# Mutations in a minibinder against Sm protein F

The target is eukaryotic Sm protein F: MTTLQPVNPKPFLNGLTGKPVVCKLKWGMEYKGYLVSVDGYMNLQLANAEEYIDGRHTGDVGEVLIRCNNVLWVGGAEESSEMQH

The starting binder is: PLREIVLLFYDEDEFLNSPDIESIEPDPDDPNYWIIILDGRKYRVILIEEGGGVALFYAEEIPQ

Modelled complex:
């Protein structure tokens, strides 16, 4: 049986570059920020990143490199601009 | 709007046993997919790449 892959993850992640993303870590925190880059090992660089734990904002971390082994999932953050300000 | 995410695990076994996934079951329509509940959202998930200590899953949110 041939494995069918409807989406290659690198084009999907590259399409999020420059956009708000949410990155959930295996350790329970979430980082919301702008995706600056994705390297070949799937490490993620975020800008203007905010840390959330249990849905609560716990800090602004600014620029952060998230190593791939810590990532549970990553995806677009569609409504982030409506939360504040 | 429905979300698209990429899940990252060390391998498929970690995915299947992840404490962060609230439920996981095979997709009855296609054995290559799973239906999961993650963060209160339902996703249809497929393994797209595995090797070198990384397993990548594409997940597309589906309606409840």
């Amino acid at each position: 049986m041939t494995t069918l892959q409807p989406v290659n993850p690198k084009p999907f992640l590259n399409g999020l570059t420059g956009k708000p993303v949410v990155c959930k870590l295996k350790w329970g925190m979430e980082y919301k920020g702008y995706l600056v880059s994705v390297d070949g090992y799937m490490n993620l660089q975020l800008a203007n990143a905010e840390e959330y734990i249990d849905g609560r904002h716990t800090g602004d971390v600014g620029e952060v490199l998230i190593r791939c082994n810590n990532v549970l999932w990553v995806g677009g953050a569609e409504e982030s601009s409506e939360m504040q300000h | 709007p429905l979300r698209e995410i990429v899940l990252l695990f060390y391998d498929e076994d970690e995915f299947l046993n992840s404490p962060d996934i609230e439920s996981i079951e095979p997709d009855p329509d296609d054995p290559n997919y799973w239906i999961i509940i993650l963060d209160g959202r339902k996703y249809r998930v497929i393994l797209i790449e595995e090797g070198g200590g990384v397993a990548l899953f594409y997940a597309e949110e589906i309606p409840q």

Every structure and binding outcome here comes from computation rather than experiment.

## Aspartate 39 to phenylalanine

If we change the binder's aspartate 39 to phenylalanine, does binding go down? Yes, it is predicted to drop sharply. Asp39, in a loop, forms a salt bridge with target Lys24 and a hydrogen bond to target Trp73. A phenylalanine side chain can supply neither, which may explain the loss, though the variant cannot be placed reliably on the target. The starting design remains the reference, meaning the best design so far.

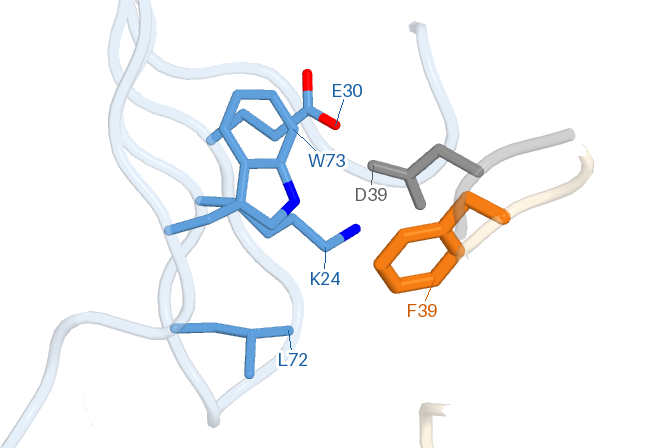
Aspartate 39 (gray) to phenylalanine (orange), with target Lys24, Glu30, Leu72 and Trp73 in blue. Only one of the repeated predictions is pictured each time, with dashes for its possible hydrogen bonds; the text goes by what most predictions agree on, which may be fewer bonds.

## Proline 1 to serine

Would proline 1 to serine be a step backward? No, it is a predicted step forward, and it becomes the reference. Pro1 rests against target Glu78, whereas Ser1 only grazes target Gly76 and Glu79. Elsewhere in the binder, Leu2 takes over from Arg3 and Leu7 against target Trp73, Val6 reaches target Leu13, and Ile48 leaves target Pro9. A more flexible terminus may let the neighboring strand settle better.

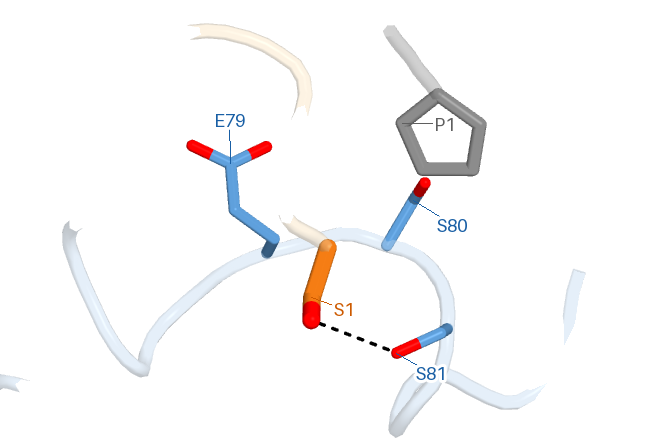
Proline 1 to serine, with the old binder overlaid on the new pose near target Glu79, Ser80 and Ser81.

## Isoleucine 5 to threonine

Is isoleucine 5 to threonine worth making? Probably not, as binding is predicted to fall steeply. Ile5, in the binder's first strand, lies against target Trp73 and Val74. Thr5 keeps both partners and adds target Gly75, while binder Leu2 loses Trp73. A smaller, polar side chain probably covers this hydrophobic patch poorly.

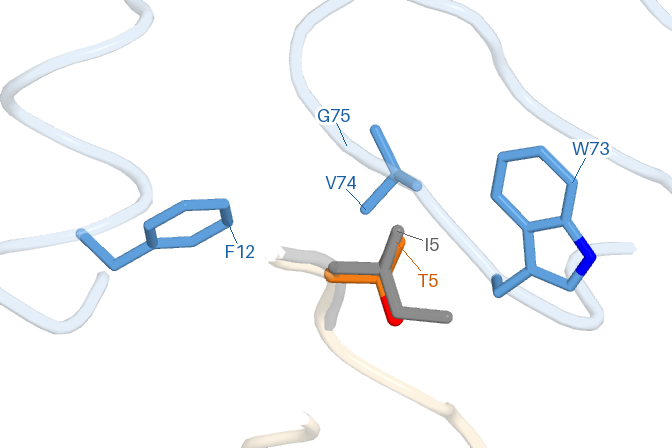
Isoleucine 5 to threonine, beside target Phe12, Trp73, Val74 and Gly75.

## Serine 1 to threonine

Can the serine 1 to threonine variant out-bind the reference? No, it is predicted to fall short. Both residues merely brush the target around Gly76, but binder Val6 loses its contact with target Leu13. The cost may therefore come from a shift beyond the mutated site.

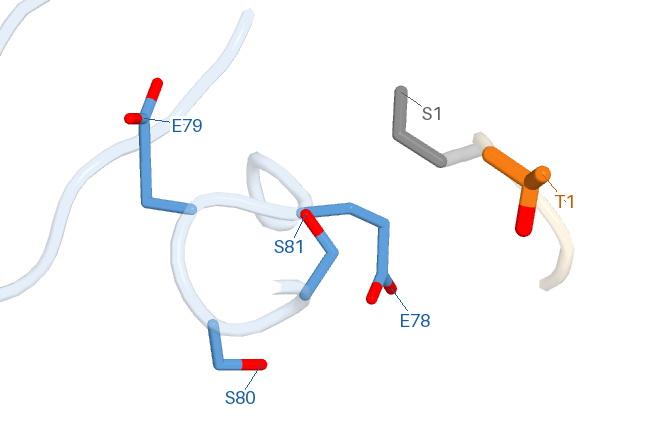
Serine 1 to threonine, near target Glu78, Glu79, Ser80 and Ser81.

## Aspartate 39 to glutamate

Will aspartate 39 to glutamate let the binder engage the target more strongly? Yes, stronger binding is predicted, and the mutation is carried forward. In the reference, Asp39 makes only its salt bridge to target Lys24. Glu39 keeps that bridge and both hydrogen-bonds to and leans against target Trp73. Its extra reach seems to outweigh coming close to the like charge of target Glu30.

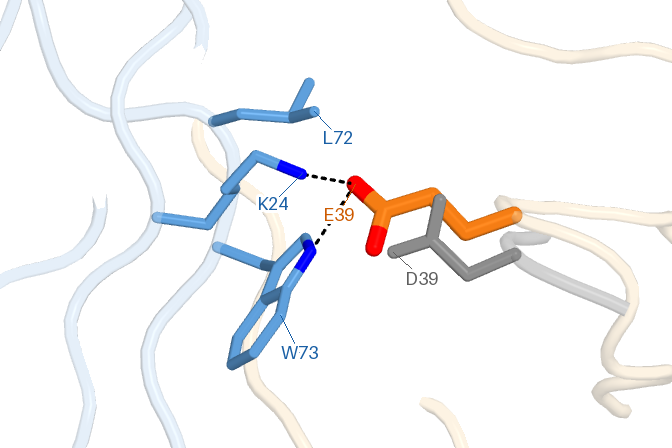
Aspartate 39 to glutamate, with target Lys24, Leu72 and Trp73.

## Serine 1 to proline

What is the net effect of returning serine 1 to proline? A net loss in predicted binding. In the current reference, Ser1 forms a backbone hydrogen bond with target Gly76, whereas Pro1 finds no lasting partner. Binder Leu2 and Val54 also let go of target Trp73 and Met42, respectively. New contacts from binder Ile48 and Leu56 to target Pro9 apparently do not compensate.

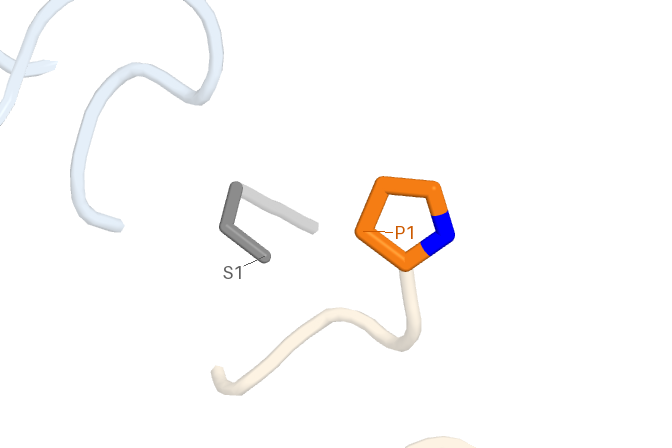
Serine 1 to proline, with the old binder overlaid on the new pose and no target residue close enough to draw.

## Serine 1 to alanine

If we change serine 1 to alanine, does binding go down? Yes, it drops in the prediction. Ala1 loses the backbone bond to target Gly76 and only skims target Glu79. Binder Arg3 replaces Leu2 against target Trp73, and binder Val54 and Tyr58 lose target Met42 and Phe12. Small size alone does not seem to account for serine's advantage.

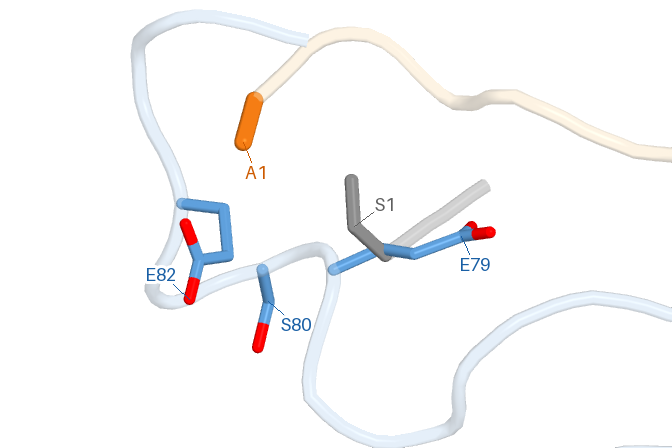
Serine 1 to alanine, with the old binder overlaid on the new pose near target Glu79, Ser80 and Glu82.

## Valine 6 to serine

Would valine 6 to serine set the binder back? No, the prediction is more like standing still, and the reference keeps valine. Ser6 gives up side-chain contacts with target Phe12 and Leu13 but retains the backbone hydrogen bond to target Val74. Strand pairing may matter more here than the side chain does.

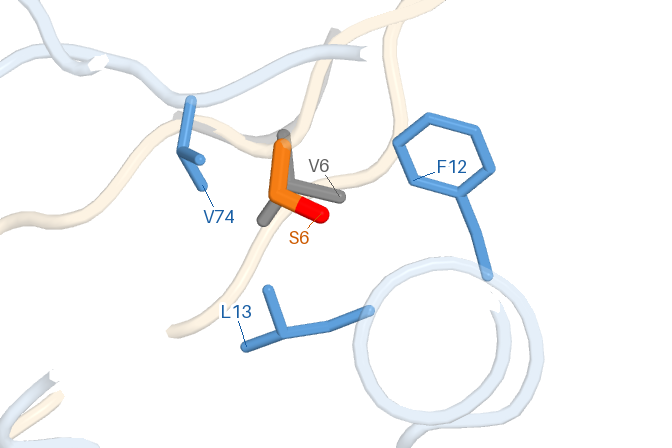
Valine 6 to serine, with target Phe12, Leu13 and Val74.

## Leucine 8 to phenylalanine

Is leucine 8 to phenylalanine worthwhile? Probably, yes. A gain in binding is predicted, and this variant becomes the reference. Leu8, in the first strand, touches target Val71 and makes a backbone hydrogen bond with target Leu72. Phe8 preserves both and extends to target Cys68 and Val74, suggesting that the ring fills this hydrophobic site more fully. Binder Ile48 also gains target Pro9, while binder Tyr58 loses target Phe12.

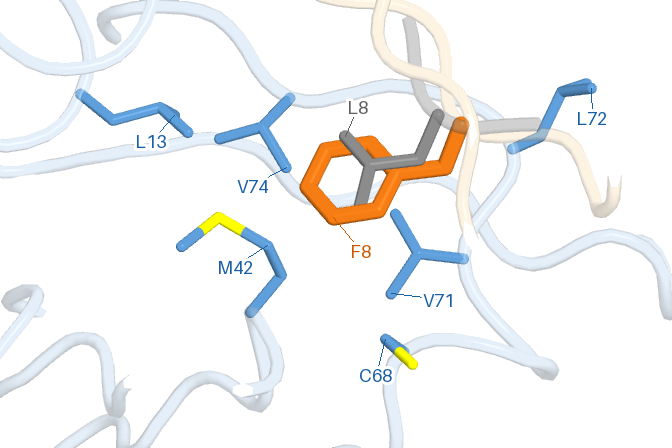
Leucine 8 to phenylalanine, among target Leu13, Met42, Cys68, Val71, Leu72 and Val74.

## Leucine 7 to tyrosine

Can the leucine 7 to tyrosine variant beat the reference? No, its predicted binding falls far short. Either residue at this strand position contacts target Trp73. With tyrosine, however, binder Glu39 no longer nestles against that tryptophan, and binder Ser1 loses its bond to target Gly76. The bulkier ring may crowd the arrangement around Trp73.

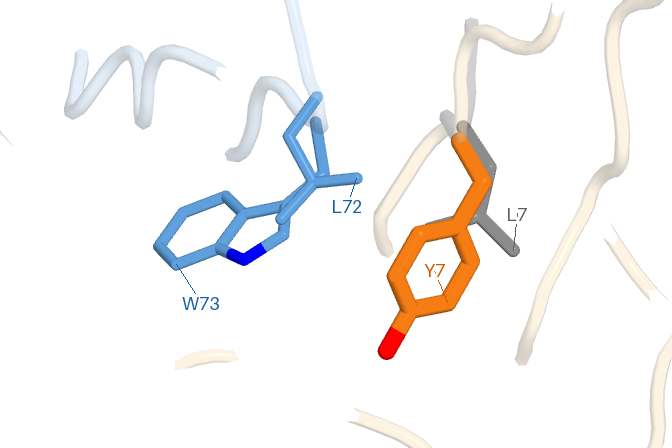
Leucine 7 to tyrosine, beside target Leu72 and Trp73.

## Serine 1 to isoleucine

Will serine 1 to isoleucine strengthen the binder's hold? No, weaker binding is expected. The backbone bond to target Gly76 disappears and Ile1 makes no stable contact, although binder Tyr58 regains target Phe12. The added hydrophobic bulk seems to find nothing to rest on.

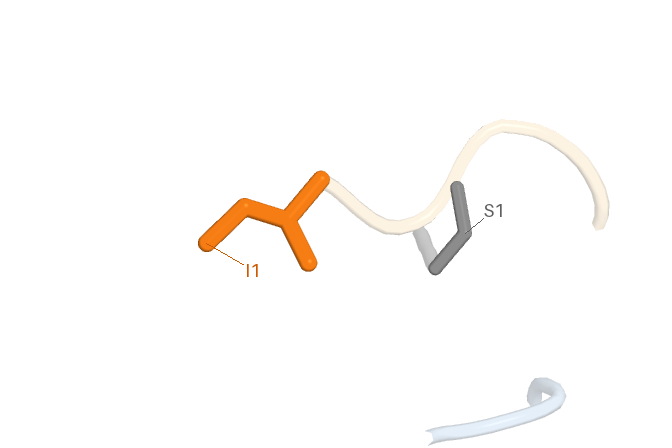
Serine 1 to isoleucine, with the old binder overlaid on the new pose and no target residue within drawing range.

## Glutamate 49 to aspartate

What is the net effect of glutamate 49 to aspartate? None is predicted, so the reference stands. Glu49, in the fourth strand, brushes target Lys10, while Asp49 sits against target Pro9. Neither contact appears to offer an advantage over the other.

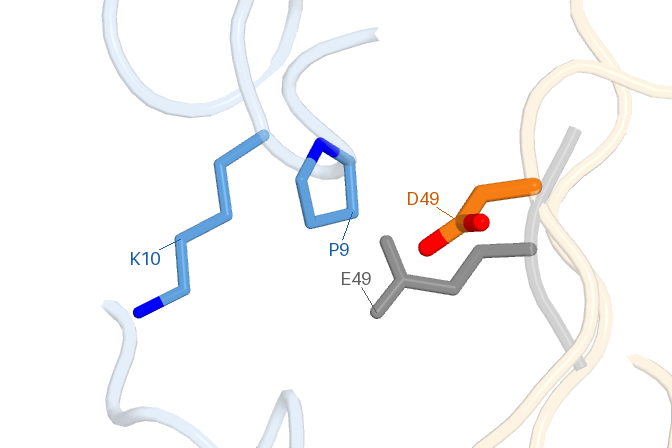
Glutamate 49 to aspartate, near target Pro9 and Lys10.

## Leucine 56 to valine

If we shorten leucine 56 to valine, does binding go down? Yes, modelled binding drops. Leu56, in the fifth strand, reaches target Met42, whereas Val56 meets target Pro9 instead. Binder Phe8 picks up Met42, but apparently cannot replace what the longer leucine provides.

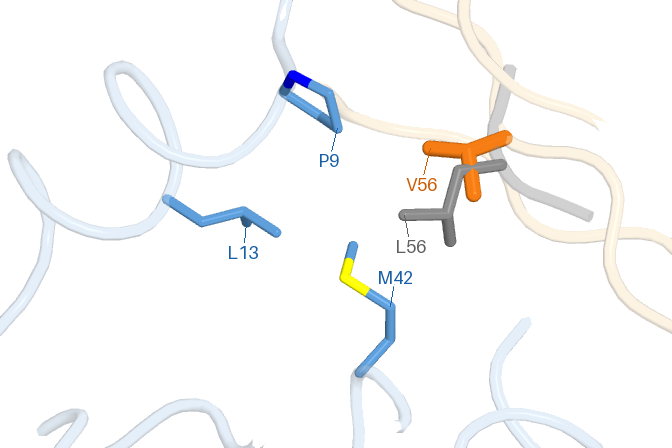
Leucine 56 to valine, with target Pro9, Leu13 and Met42.

## Aspartate 20 to alanine

Would aspartate 20 to alanine be a step backward? No, predicted binding stays about level, and the reference is unchanged. Both residues touch target Leu72 from a binder loop, a contact that presumably needs no charge.

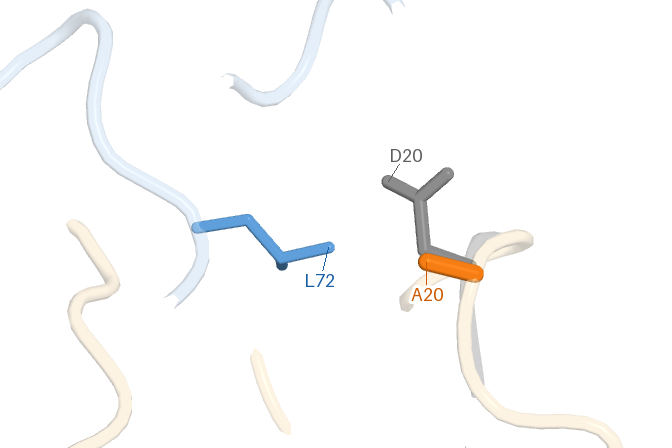
Aspartate 20 to alanine, beside target Leu72.

## Isoleucine 46 to asparagine

Is isoleucine 46 to asparagine worth it? Not for binding, where no change is expected, and the mutation is not kept. Neither residue holds a steady contact with the target from this fourth-strand position, which likely explains the tolerance.

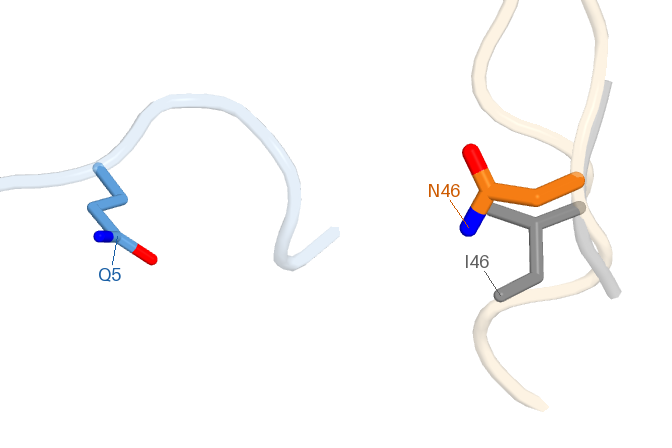
Isoleucine 46 to asparagine, near target Gln5.

## Asparagine 32 to aspartate

Can the asparagine 32 to aspartate variant out-bind the reference? No, the prediction is a tie, and asparagine stays. This loop position has no persistent target contact before or after, so the new charge probably has little to act on.

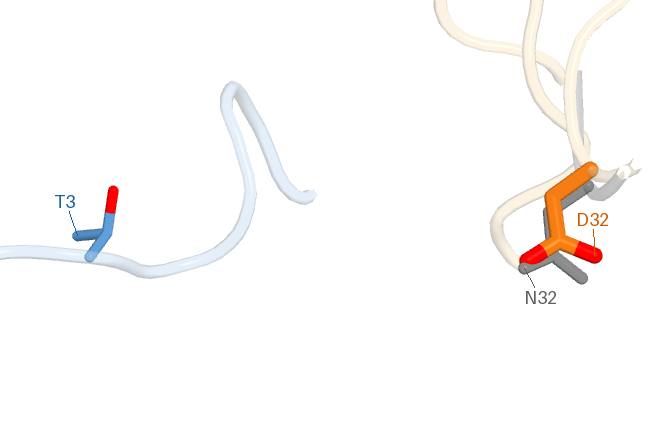
Asparagine 32 to aspartate, near target Thr3.

## The combined mutations

After the last round, the best design carries proline 1 to serine, leucine 8 to phenylalanine and aspartate 39 to glutamate. It is predicted to bind far better than the starting design, through a confidently modelled interface.

Its sequence is: SLREIVLFFYDEDEFLNSPDIESIEPDPDDPNYWIIILEGRKYRVILIEEGGGVALFYAEEIPQ

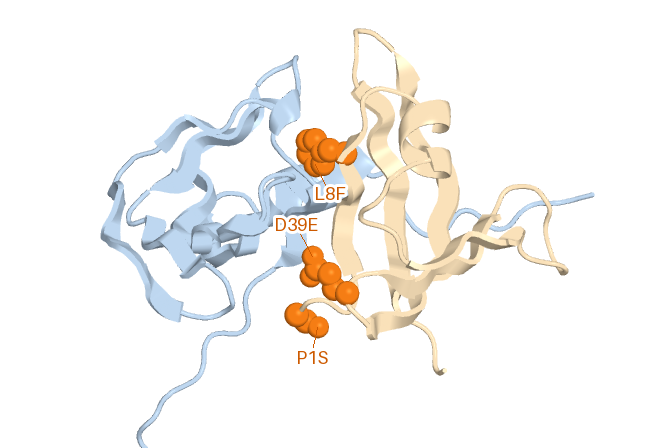
The final complex, with the target in pale blue, the binder in pale orange and the side chains that differ from the start as orange spheres.

The predictions favor a binder whose first strand pairs with the target, through backbone hydrogen bonds from positions 6 and 8 to target Val74 and Leu72. That strand does best with hydrophobic Ile5 against target Trp73 and Val74, Leu7 beside Trp73, and aromatic Phe8 against target Cys68, Val71 and Val74. Around it, they favor a long acidic side chain at 39 for target Lys24 and Trp73, leucine at 56 for target Met42, and serine at 1 near target Gly76. Binder Glu14 also forms a salt bridge with target Lys26, though no round tests its importance.

The mutations to avoid most, by predicted binding, are polar threonine at 5, bulky tyrosine at 7 and uncharged phenylalanine at 39. Valine at 56 is also disfavored, as are proline, threonine, alanine and isoleucine at 1. Binder positions 6, 20, 32, 46 and 49 each tolerate the one substitution tried.